# Side-chain changes in a minibinder against an SMI1/KNR4 family protein

Target, an SMI1/KNR4 family protein from Lewinella sp. IMCC34191: MDSINRLLDTYSFRQRELRVPLIVSGIESKFGCELPSDYKLFLENYEAFEDFIGNEYVRLWGAEDIIEANTDYQIPLQFFNVLGIGGNGAGEFIGLEYRQYAVDRVIISPLIFTDSNDHIKIGDSFFDFLLRLHKGKDWFE

Starting binder: SAQEAALATYRALKAQQNALLERYPGVDSQEEIFLDFAERFDALLFSFYGRPFPGGGELRRRRFR

Modelled complex:
């Protein structure tokens, strides 16, 4: 049985000494959104992550960085209905794309563009996104 | 414009990275290329947005110790 905790234990995820639920609720208040439970579990219990998962380089921001990163890169302003959660070290960010107040998909998109967003779906949920990479899928499968 | 110049640099870095990934298919070479270009893309984003990319560099620091 695969679970998000077992998947996170396979990689270099670092569990926090103290949970940070107030920081996470602050993110929800700042952006007026409800974070999905699997992603909230990560943010509240784990620190920032940066390592390979499968064949891909993955960066996941810690809870302390989410507000500043999204503000500094203007992600919700530039990529309507998207909250950034990390990147791939190749000029793209990973985001949660909302539809009707709930996360519809996980996407990857360039941070530098001129006319349009070339969102690419990389998962149905935060856990699904990580599991796809763990199984060796690339960003386009 | 500054956006157009940054986009041109981004595309050049992607082309260079892709060419190396195609030429060197071994896992260790692939990881080295990703780590090297992560620094180059971070520098581009810092130059364009004026902000460092949050987190990052832990694996690179371990490899260069």
């Amino acid at each position: 049985m695969d679970s998000i905790n077992r998947l996170l234990d396979t990689y270099s995820f670092r569990q926090r000494e103290l949970r940070v639920p107030l920081i996470v609720s602050g993110i929800e208040s700042k952006f007026g959104c409800e974070l999905p439970s699997d992603y909230k579990l990560f943010l509240e219990n784990y620190e920032a992550f940066e390592d390979f998962i499968g064949n891909e380089y993955v960066r996941l921001w810690g809870a302390e960085d989410i507000i500043e990163a999204n503000t500094d890169y203007q992600i919700p302003l530039q990529f309507f209905n998207v909250l950034g959660i990390g990147g791939n070290g190749a000029g793209e960010f990973i985001g949660l794309e909302y539809r009707q107040y709930a996360v519809d998909r996980v996407i990857i998109s360039p941070l530098i563009f001129t006319d349009s967003n070339d969102h690419i779906k990389i998962g149905d949920s935060f856990f699904d996104f990580l599991l796809r990479l763990h199984k060796g899928k690339d960003w386009f499968e | 414009s500054a956006q157009e110049a940054a986009l041109a640099t981004y595309r050049a870095l992607k082309a260079q990275q892709n060419a190396l990934l195609e030429r060197y298919p071994g896992v260790d070479s692939q990881e080295e290329i990703f780590l090297d270009f992560a620094e180059r893309f971070d520098a581009l984003l810092f130059s364009f947005y004026g902000r460092p990319f949050p987190g990052g560099g832990e694996l690179r620091r371990r490899r260069f110790r």

All structures and binding effects described here were predicted by computation, and none was measured.

## Round 1: F41W

The F41W variant was predicted to bind more weakly than the template, meaning the best design so far, here the starting sequence. In the binder's second helix, Phe41 had lain across target Gly89, Ala90 and Gly91. Tryptophan lost Gly89, and other contacts shifted: binder Gln17 and Phe34 reached that glycine, while Ala6, Leu35 and Ala38 each lost packing. Glycine and alanine leave the target backbone exposed, so the larger ring probably could not fit without displacing its neighbours.

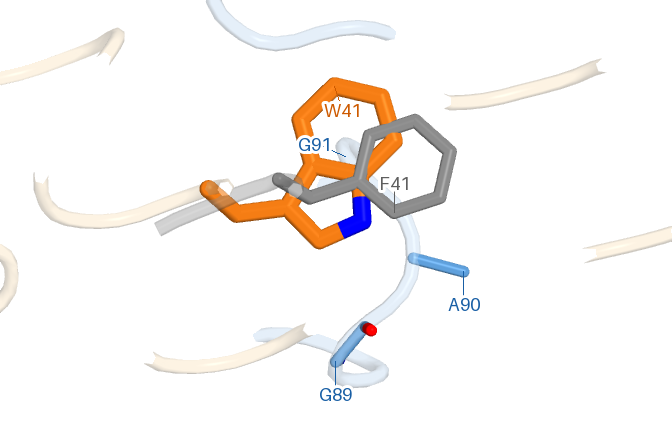
F41W beside target Gly89, Ala90 and Gly91, with the old side chain gray, the new one orange and target residues blue. Throughout, dashed lines are the polar contacts of just the one model drawn; only those that persist from model to model count as bonds in the text.

## Round 2: Q3R+Y49F

As for Q3R+Y49F, the modelled binder held the target about as tightly as the template did. Arg3, in the first helix, packed against target Phe113 and hydrogen-bonded to its backbone, where glutamine had only grazed it. Binder Phe49 gave up tyrosine's hydrogen bond to the target Leu111 backbone but added contact with Ile112. These effects may have been small or may have cancelled, and neither change was kept.

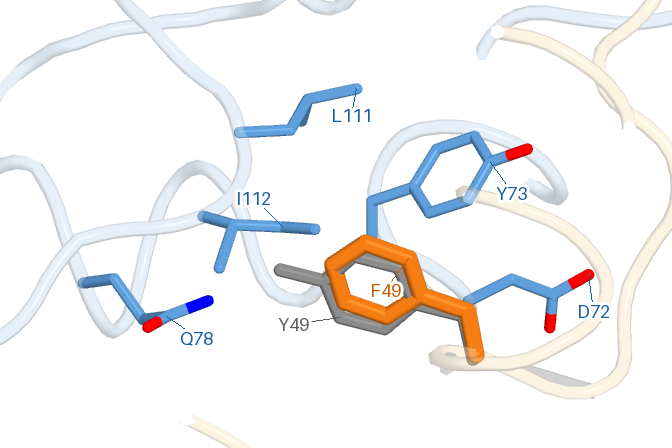
Y49F among target Tyr73, Leu111 and Ile112.

## Round 3: L7W+F41L

The result of L7W+F41L was poorer predicted binding. Binder Leu7 had touched target Ile112 and Phe113, whereas tryptophan exchanged Ile112 for Pro110. Binder Leu41 reached only Ala90 of the target stretch that phenylalanine had covered. Either change could have been responsible, although this round and the first both suggested that a flat phenyl ring suited position 41.

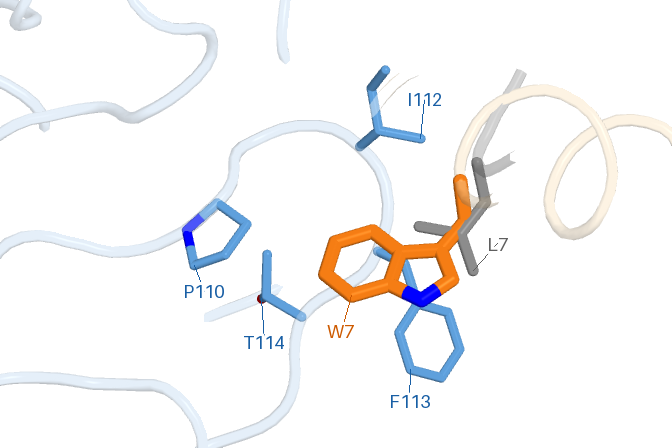
L7W near target Pro110, Ile112 and Phe113.

## Round 4: Q3R+F48Y

The Q3R+F48Y variant was essentially no different from the template in computed binding. This time binder Arg3 merely brushed target Ile112, Phe113 and Thr114, casting doubt on its earlier hydrogen bond. Binder Tyr48 rested on target Ile112 just as phenylalanine had, with no evident partner for its hydroxyl. The template stayed unchanged.

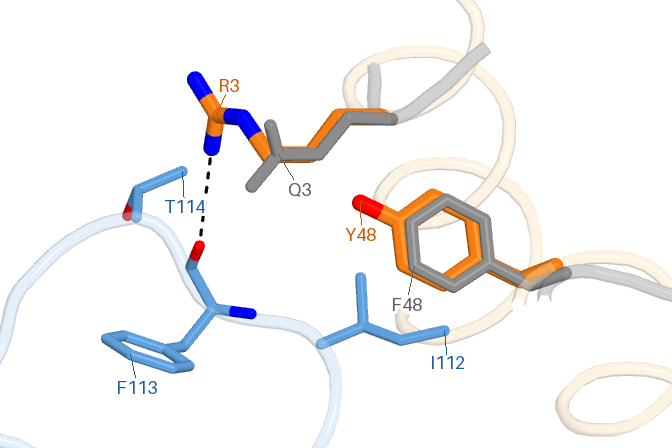
Q3R+F48Y with target Ile112, Phe113 and Thr114.

## Round 5: D42Q+F53Q

With D42Q+F53Q in place, the binder was predicted to fall far short of the template. No reliable bound arrangement emerged, so only the old contacts offered clues. Binder Asp42 had formed a salt bridge with target Arg59. Phe53, in the loop after the second helix, had nestled among target Arg59, Trp61, Tyr73, Gly87 and Leu111. Removing both the charge and the ring plausibly stripped this patch of its anchors, but their shares could not be separated.

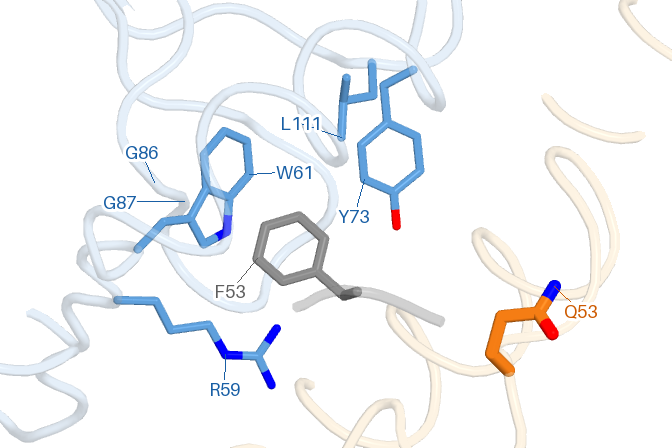
F53Q laid onto the earlier design's pose, with target Arg59, Trp61, Tyr73 and Leu111.

## Round 6: P52M+P54F

The P52M+P54F variant was expected to show weaker binding than the template. Binder Pro54 had fitted against target Trp61, Asp65 and Ala69, but phenylalanine met Arg59 instead, and binder Phe53 lost its own contact with that arginine. Met52 found no lasting partner where proline had skimmed target Tyr73. Binder Ala6 and Phe48 also left target Ile112. Because proline restricts the backbone, replacing both may have disturbed the loop's shape.

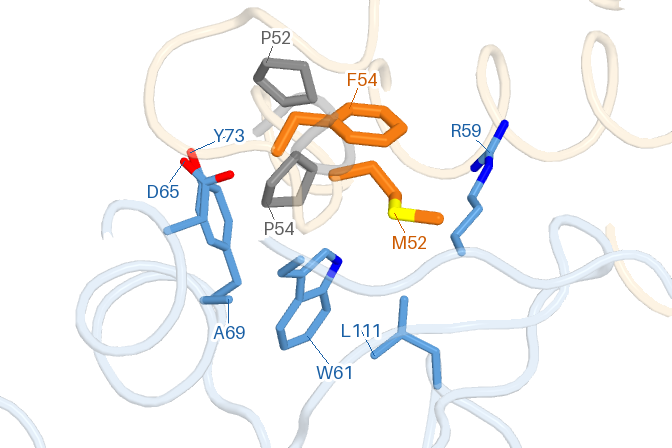
P52M+P54F near target Arg59, Trp61, Asp65, Ala69 and Tyr73.

## Round 7: F53Y

In the case of F53Y, the modelled binder held the target more tightly, and it became the template. Tyr53 retained the packing against target Arg59 and Trp61 and added a hydrogen bond to Trp61. It gave up contacts with target Tyr73, Gly87 and Leu111, while binder Pro54 gained Tyr73 and lost Asp65. A side chain offering both packing and a polar tip apparently suited this partly polar site.

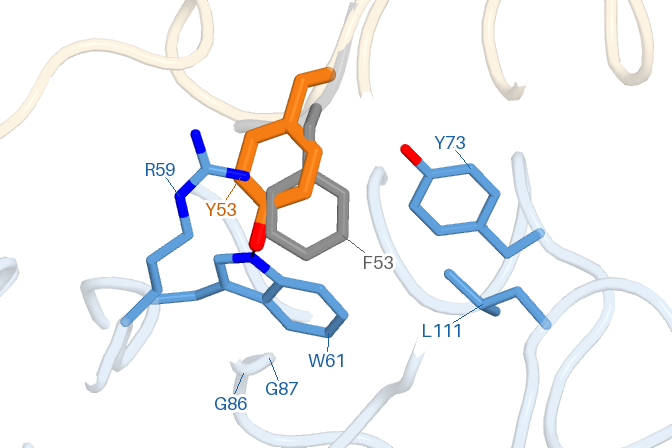
F53Y among target Arg59, Trp61, Tyr73 and Leu111.

## Round 8: L44D

The outcome of L44D was far poorer predicted binding, and the variant could not be placed on the target with confidence. Leu44, in the second helix, had packed against target Ile112. Aspartate is shorter and charged, and pulling it out of water to face a hydrocarbon side chain is costly. That mismatch was the likely cause of the loss.

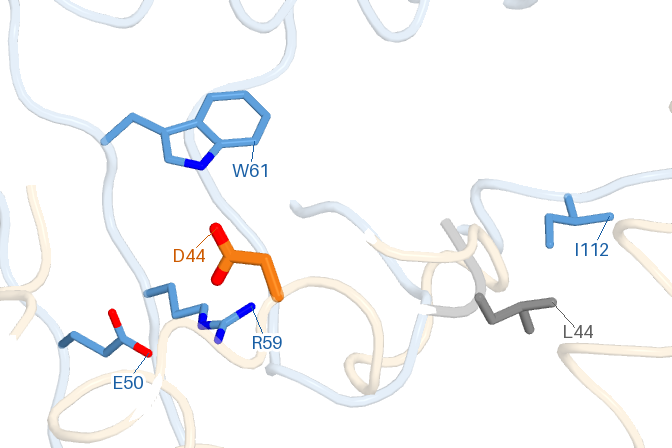
L44D superimposed on the earlier design's pose, with target Glu50, Arg59, Trp61 and Ile112.

## Round 9: Y10W+R51V

The Y10W+R51V variant was a stronger predicted binder than the template, and both changes were carried forward. Binder Tyr10 had hydrogen-bonded to target Glu92. Tryptophan bonded instead to the Ala90 backbone, still packing against Glu92 and Pro110 but no longer Gly91. In the binder loop, Val51 kept contact with target Asp72 without arginine's salt bridge, and Pro54 regained target Asp65. Exposed salt bridges often contribute little, which may explain why this one was dispensable. The round alone could not assign credit.

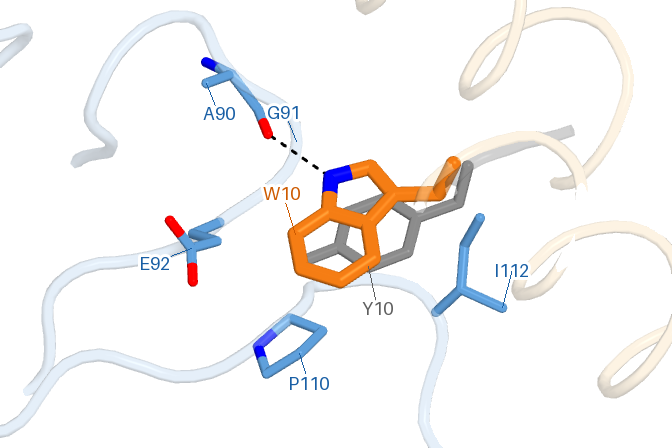
Y10W beside target Ala90, Gly91, Glu92 and Pro110.

## Round 10: F34K+Y49F

With F34K+Y49F in place, the binder was computed to outbind the template, and replaced it. Lys34, in the second helix, preserved phenylalanine's contact with target Phe52 while adding a hydrogen bond to the Asn55 backbone and a salt bridge with Glu56. Lysine can do all this because its charge sits on a long hydrocarbon stem. Binder Phe49 again traded its hydrogen bond for packing against target Ile112. Its neutral showing in round 2 pointed toward Lys34, though neither change was tested alone.

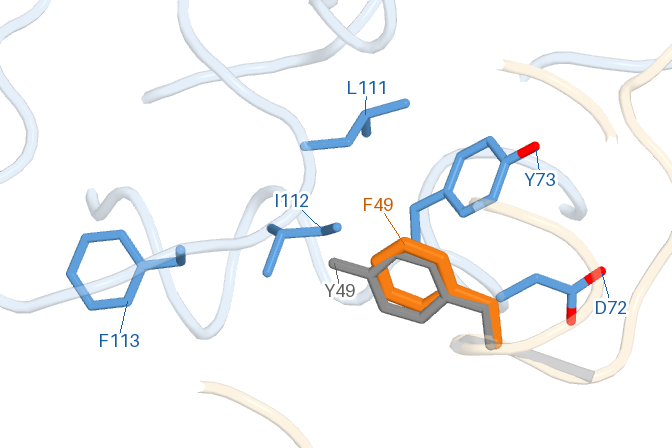
Y49F with target Tyr73, Leu111, Ile112 and Phe113.

## Round 11: L44M+Y53R

The L44M+Y53R variant was expected to bind on par with the template and was not adopted. Binder Met44 maintained leucine's contact with target Ile112, consistent with a need for hydrophobic character there. Arg53 lost tyrosine's contacts with target Trp61 and Tyr73 and lay against the like-charged Arg59, but formed a salt bridge with Glu50. That bridge may have compensated, so a ring did not seem essential at this position.

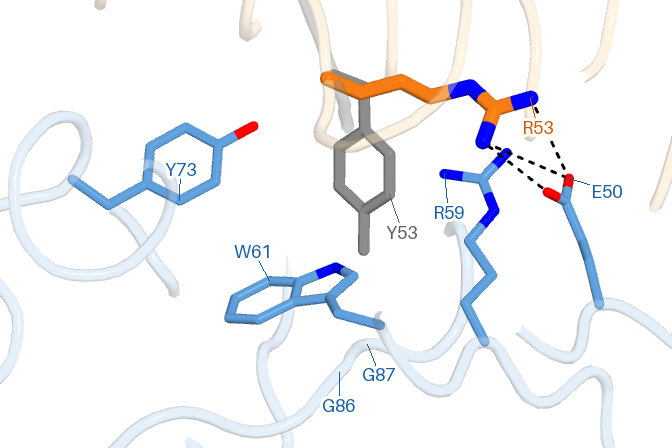
Y53R among target Glu50, Arg59, Trp61 and Tyr73.

## Round 12: Q30N+E31Y

For Q30N+E31Y, modelled binding was much like the template's. Binder Asn30 hydrogen-bonded to the backbone of target Asn55, a residue that glutamine had scarcely reached. Tyr31 leaned on target Phe52 as glutamate had. Neither the new bond nor the ring brought a visible benefit, perhaps because the bond merely replaced one to water, and the pair was set aside.

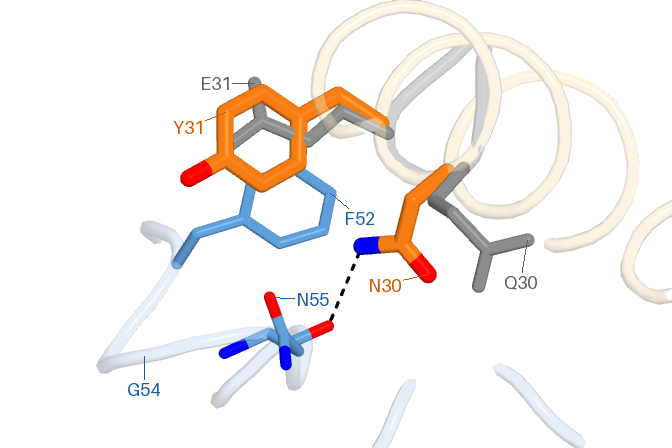
Q30N+E31Y near target Phe52, Gly54 and Asn55.

## Round 13: V51L

The net effect of V51L was poorer predicted binding. Leucine touched target Asp72 as valine had, but binder Pro54 lost target Asp65, the contact recovered in round 9. Valine is compact and branches next to the backbone, and it may have positioned the loop better than a longer side chain could.

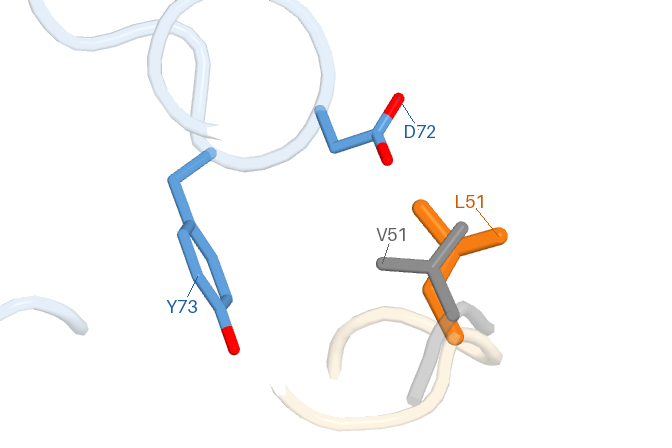
V51L beside target Asp72 and Tyr73.

## Round 14: F49Y+V51R

The F49Y+V51R variant was a weaker predicted binder than the template. Both changes restored starting residues. Binder Tyr49 recovered its hydrogen bond to the target Leu111 backbone but lost packing against Leu111 and Ile112, and Arg51 recovered its salt bridge with target Asp72. Together, these polar interactions seemed to be worth less than the nonpolar fit they displaced.

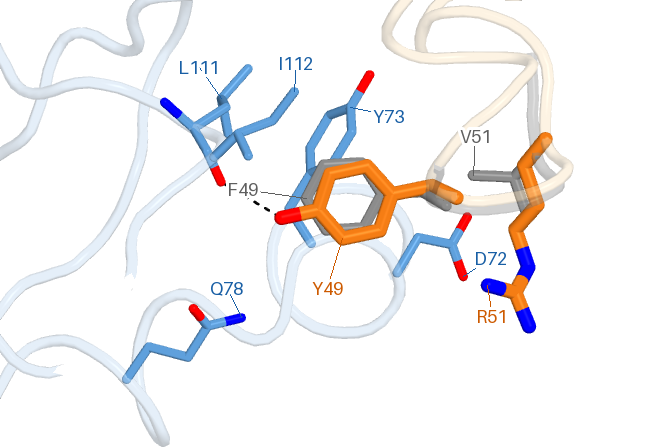
F49Y+V51R with target Asp72, Tyr73, Leu111 and Ile112.

## Round 15: W10Y+A43E

With W10Y+A43E in place, the binder appeared to match the template in predicted binding, and the template was retained. Tyr10 hydrogen-bonded to target Glu92 again, in place of tryptophan's bond to Ala90, and stayed against Pro110. Binder position 43 made no persistent contact as alanine or glutamate. The two rings thus looked interchangeable, indirectly suggesting that R51V had mattered more in round 9.

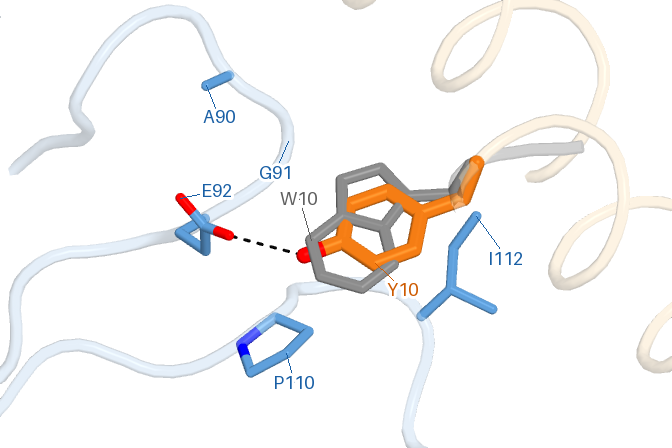
W10Y near target Ala90, Gly91, Glu92 and Pro110.

## Round 16: L59Q

The L59Q variant was predicted to show binding level with the template's and was not kept. Binder Leu59 had packed against target Phe52 and Tyr57 in the starting design, but by now it only grazed Glu50, as did glutamine. So marginal a loop position presumably had little preference between polar and nonpolar side chains.

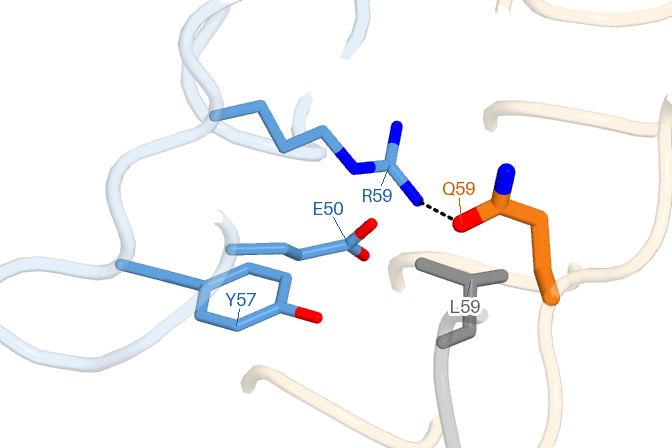
L59Q with target Glu50, Tyr57 and Arg59.

## Round 17: F49L+L59I

As for F49L+L59I, the modelled binder held the target more loosely. Leu49 kept target Tyr73 but no longer reached Leu111 or Ile112. Binder Leu44 also lost Ile112, although Trp10 gained it. Ile59, like leucine, hardly met target Glu50. Given the tolerance of position 59 in round 16, the missing ring at 49 was the likelier cause.

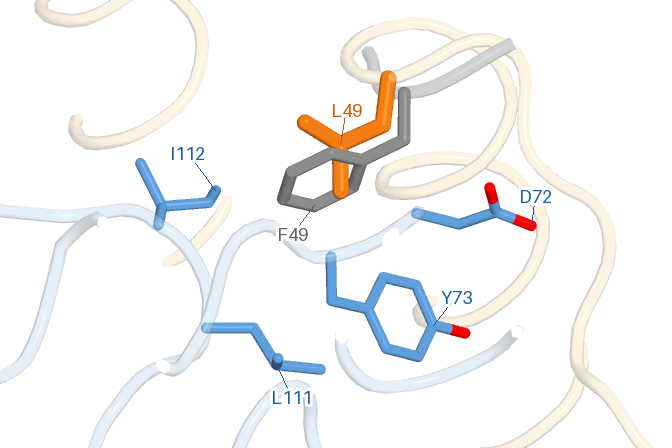
F49L among target Tyr73, Leu111 and Ile112.

## Round 18: L35I+E58D

On balance, L35I+E58D left predicted binding unaffected, and neither change was adopted. Binder Ile35 sat against target Phe52 and Tyr57 just as leucine had, suggesting that these rings accepted either branching pattern. Binder position 58 had no stable partner with either acidic side chain.

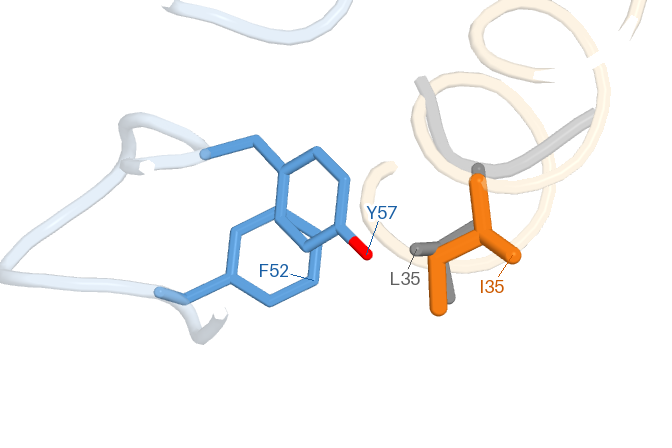
L35I beside target Phe52 and Tyr57.

## The resulting design: Y10W+F34K+Y49F+R51V+F53Y

The best design was the template established in round 10, which combined the changes of rounds 7, 9 and 10. It was predicted to bind far better than the starting binder, with a confidently modelled interface.

Final binder: SAQEAALATWRALKAQQNALLERYPGVDSQEEIKLDFAERFDALLFSFFGVPYPGGGELRRRRFR

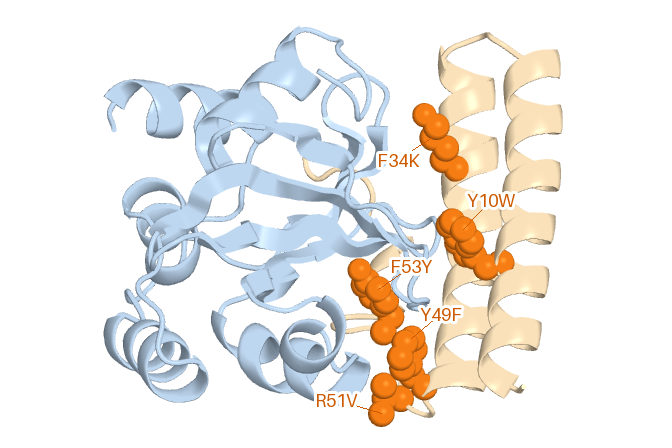
The whole final complex, with the target pale blue, the binder pale orange and side chains that differ from the start as orange spheres.

## What this target wants from a binder

The predictions favored hydrophobic cover for target Leu111 and Ile112, supplied by binder Ala6, Leu7, Leu44, Leu45, Phe48 and Phe49. Position 44 accepted methionine and 48 accepted tyrosine, while 49 appeared to need a ring. Along target Gly89 to Glu92, they favored binder Phe41 and either tryptophan or tyrosine at 10, with Lys14 paired to Glu92 in both the starting and final designs.

Around target Arg59, Trp61 and Tyr73, the preferred binder had Asp42, a compact Val51, Pro54, and a residue at 53 that could both pack and make a polar contact, as tyrosine did and arginine apparently could. Near target Phe52, Glu56 and Tyr57, it had Lys34 and a branched hydrophobic residue at 35. Binder positions 3, 30, 31, 43, 58 and 59 seemed tolerant of the changes tried.

The predictions argued most strongly against aspartate at 44 and against replacing both 42 and 53 with glutamine. They also disfavored variants that resized Phe41, lengthened Val51 or replaced the loop prolines together. An added hydrogen bond or salt bridge did not guarantee a predicted gain, particularly when it cost packing.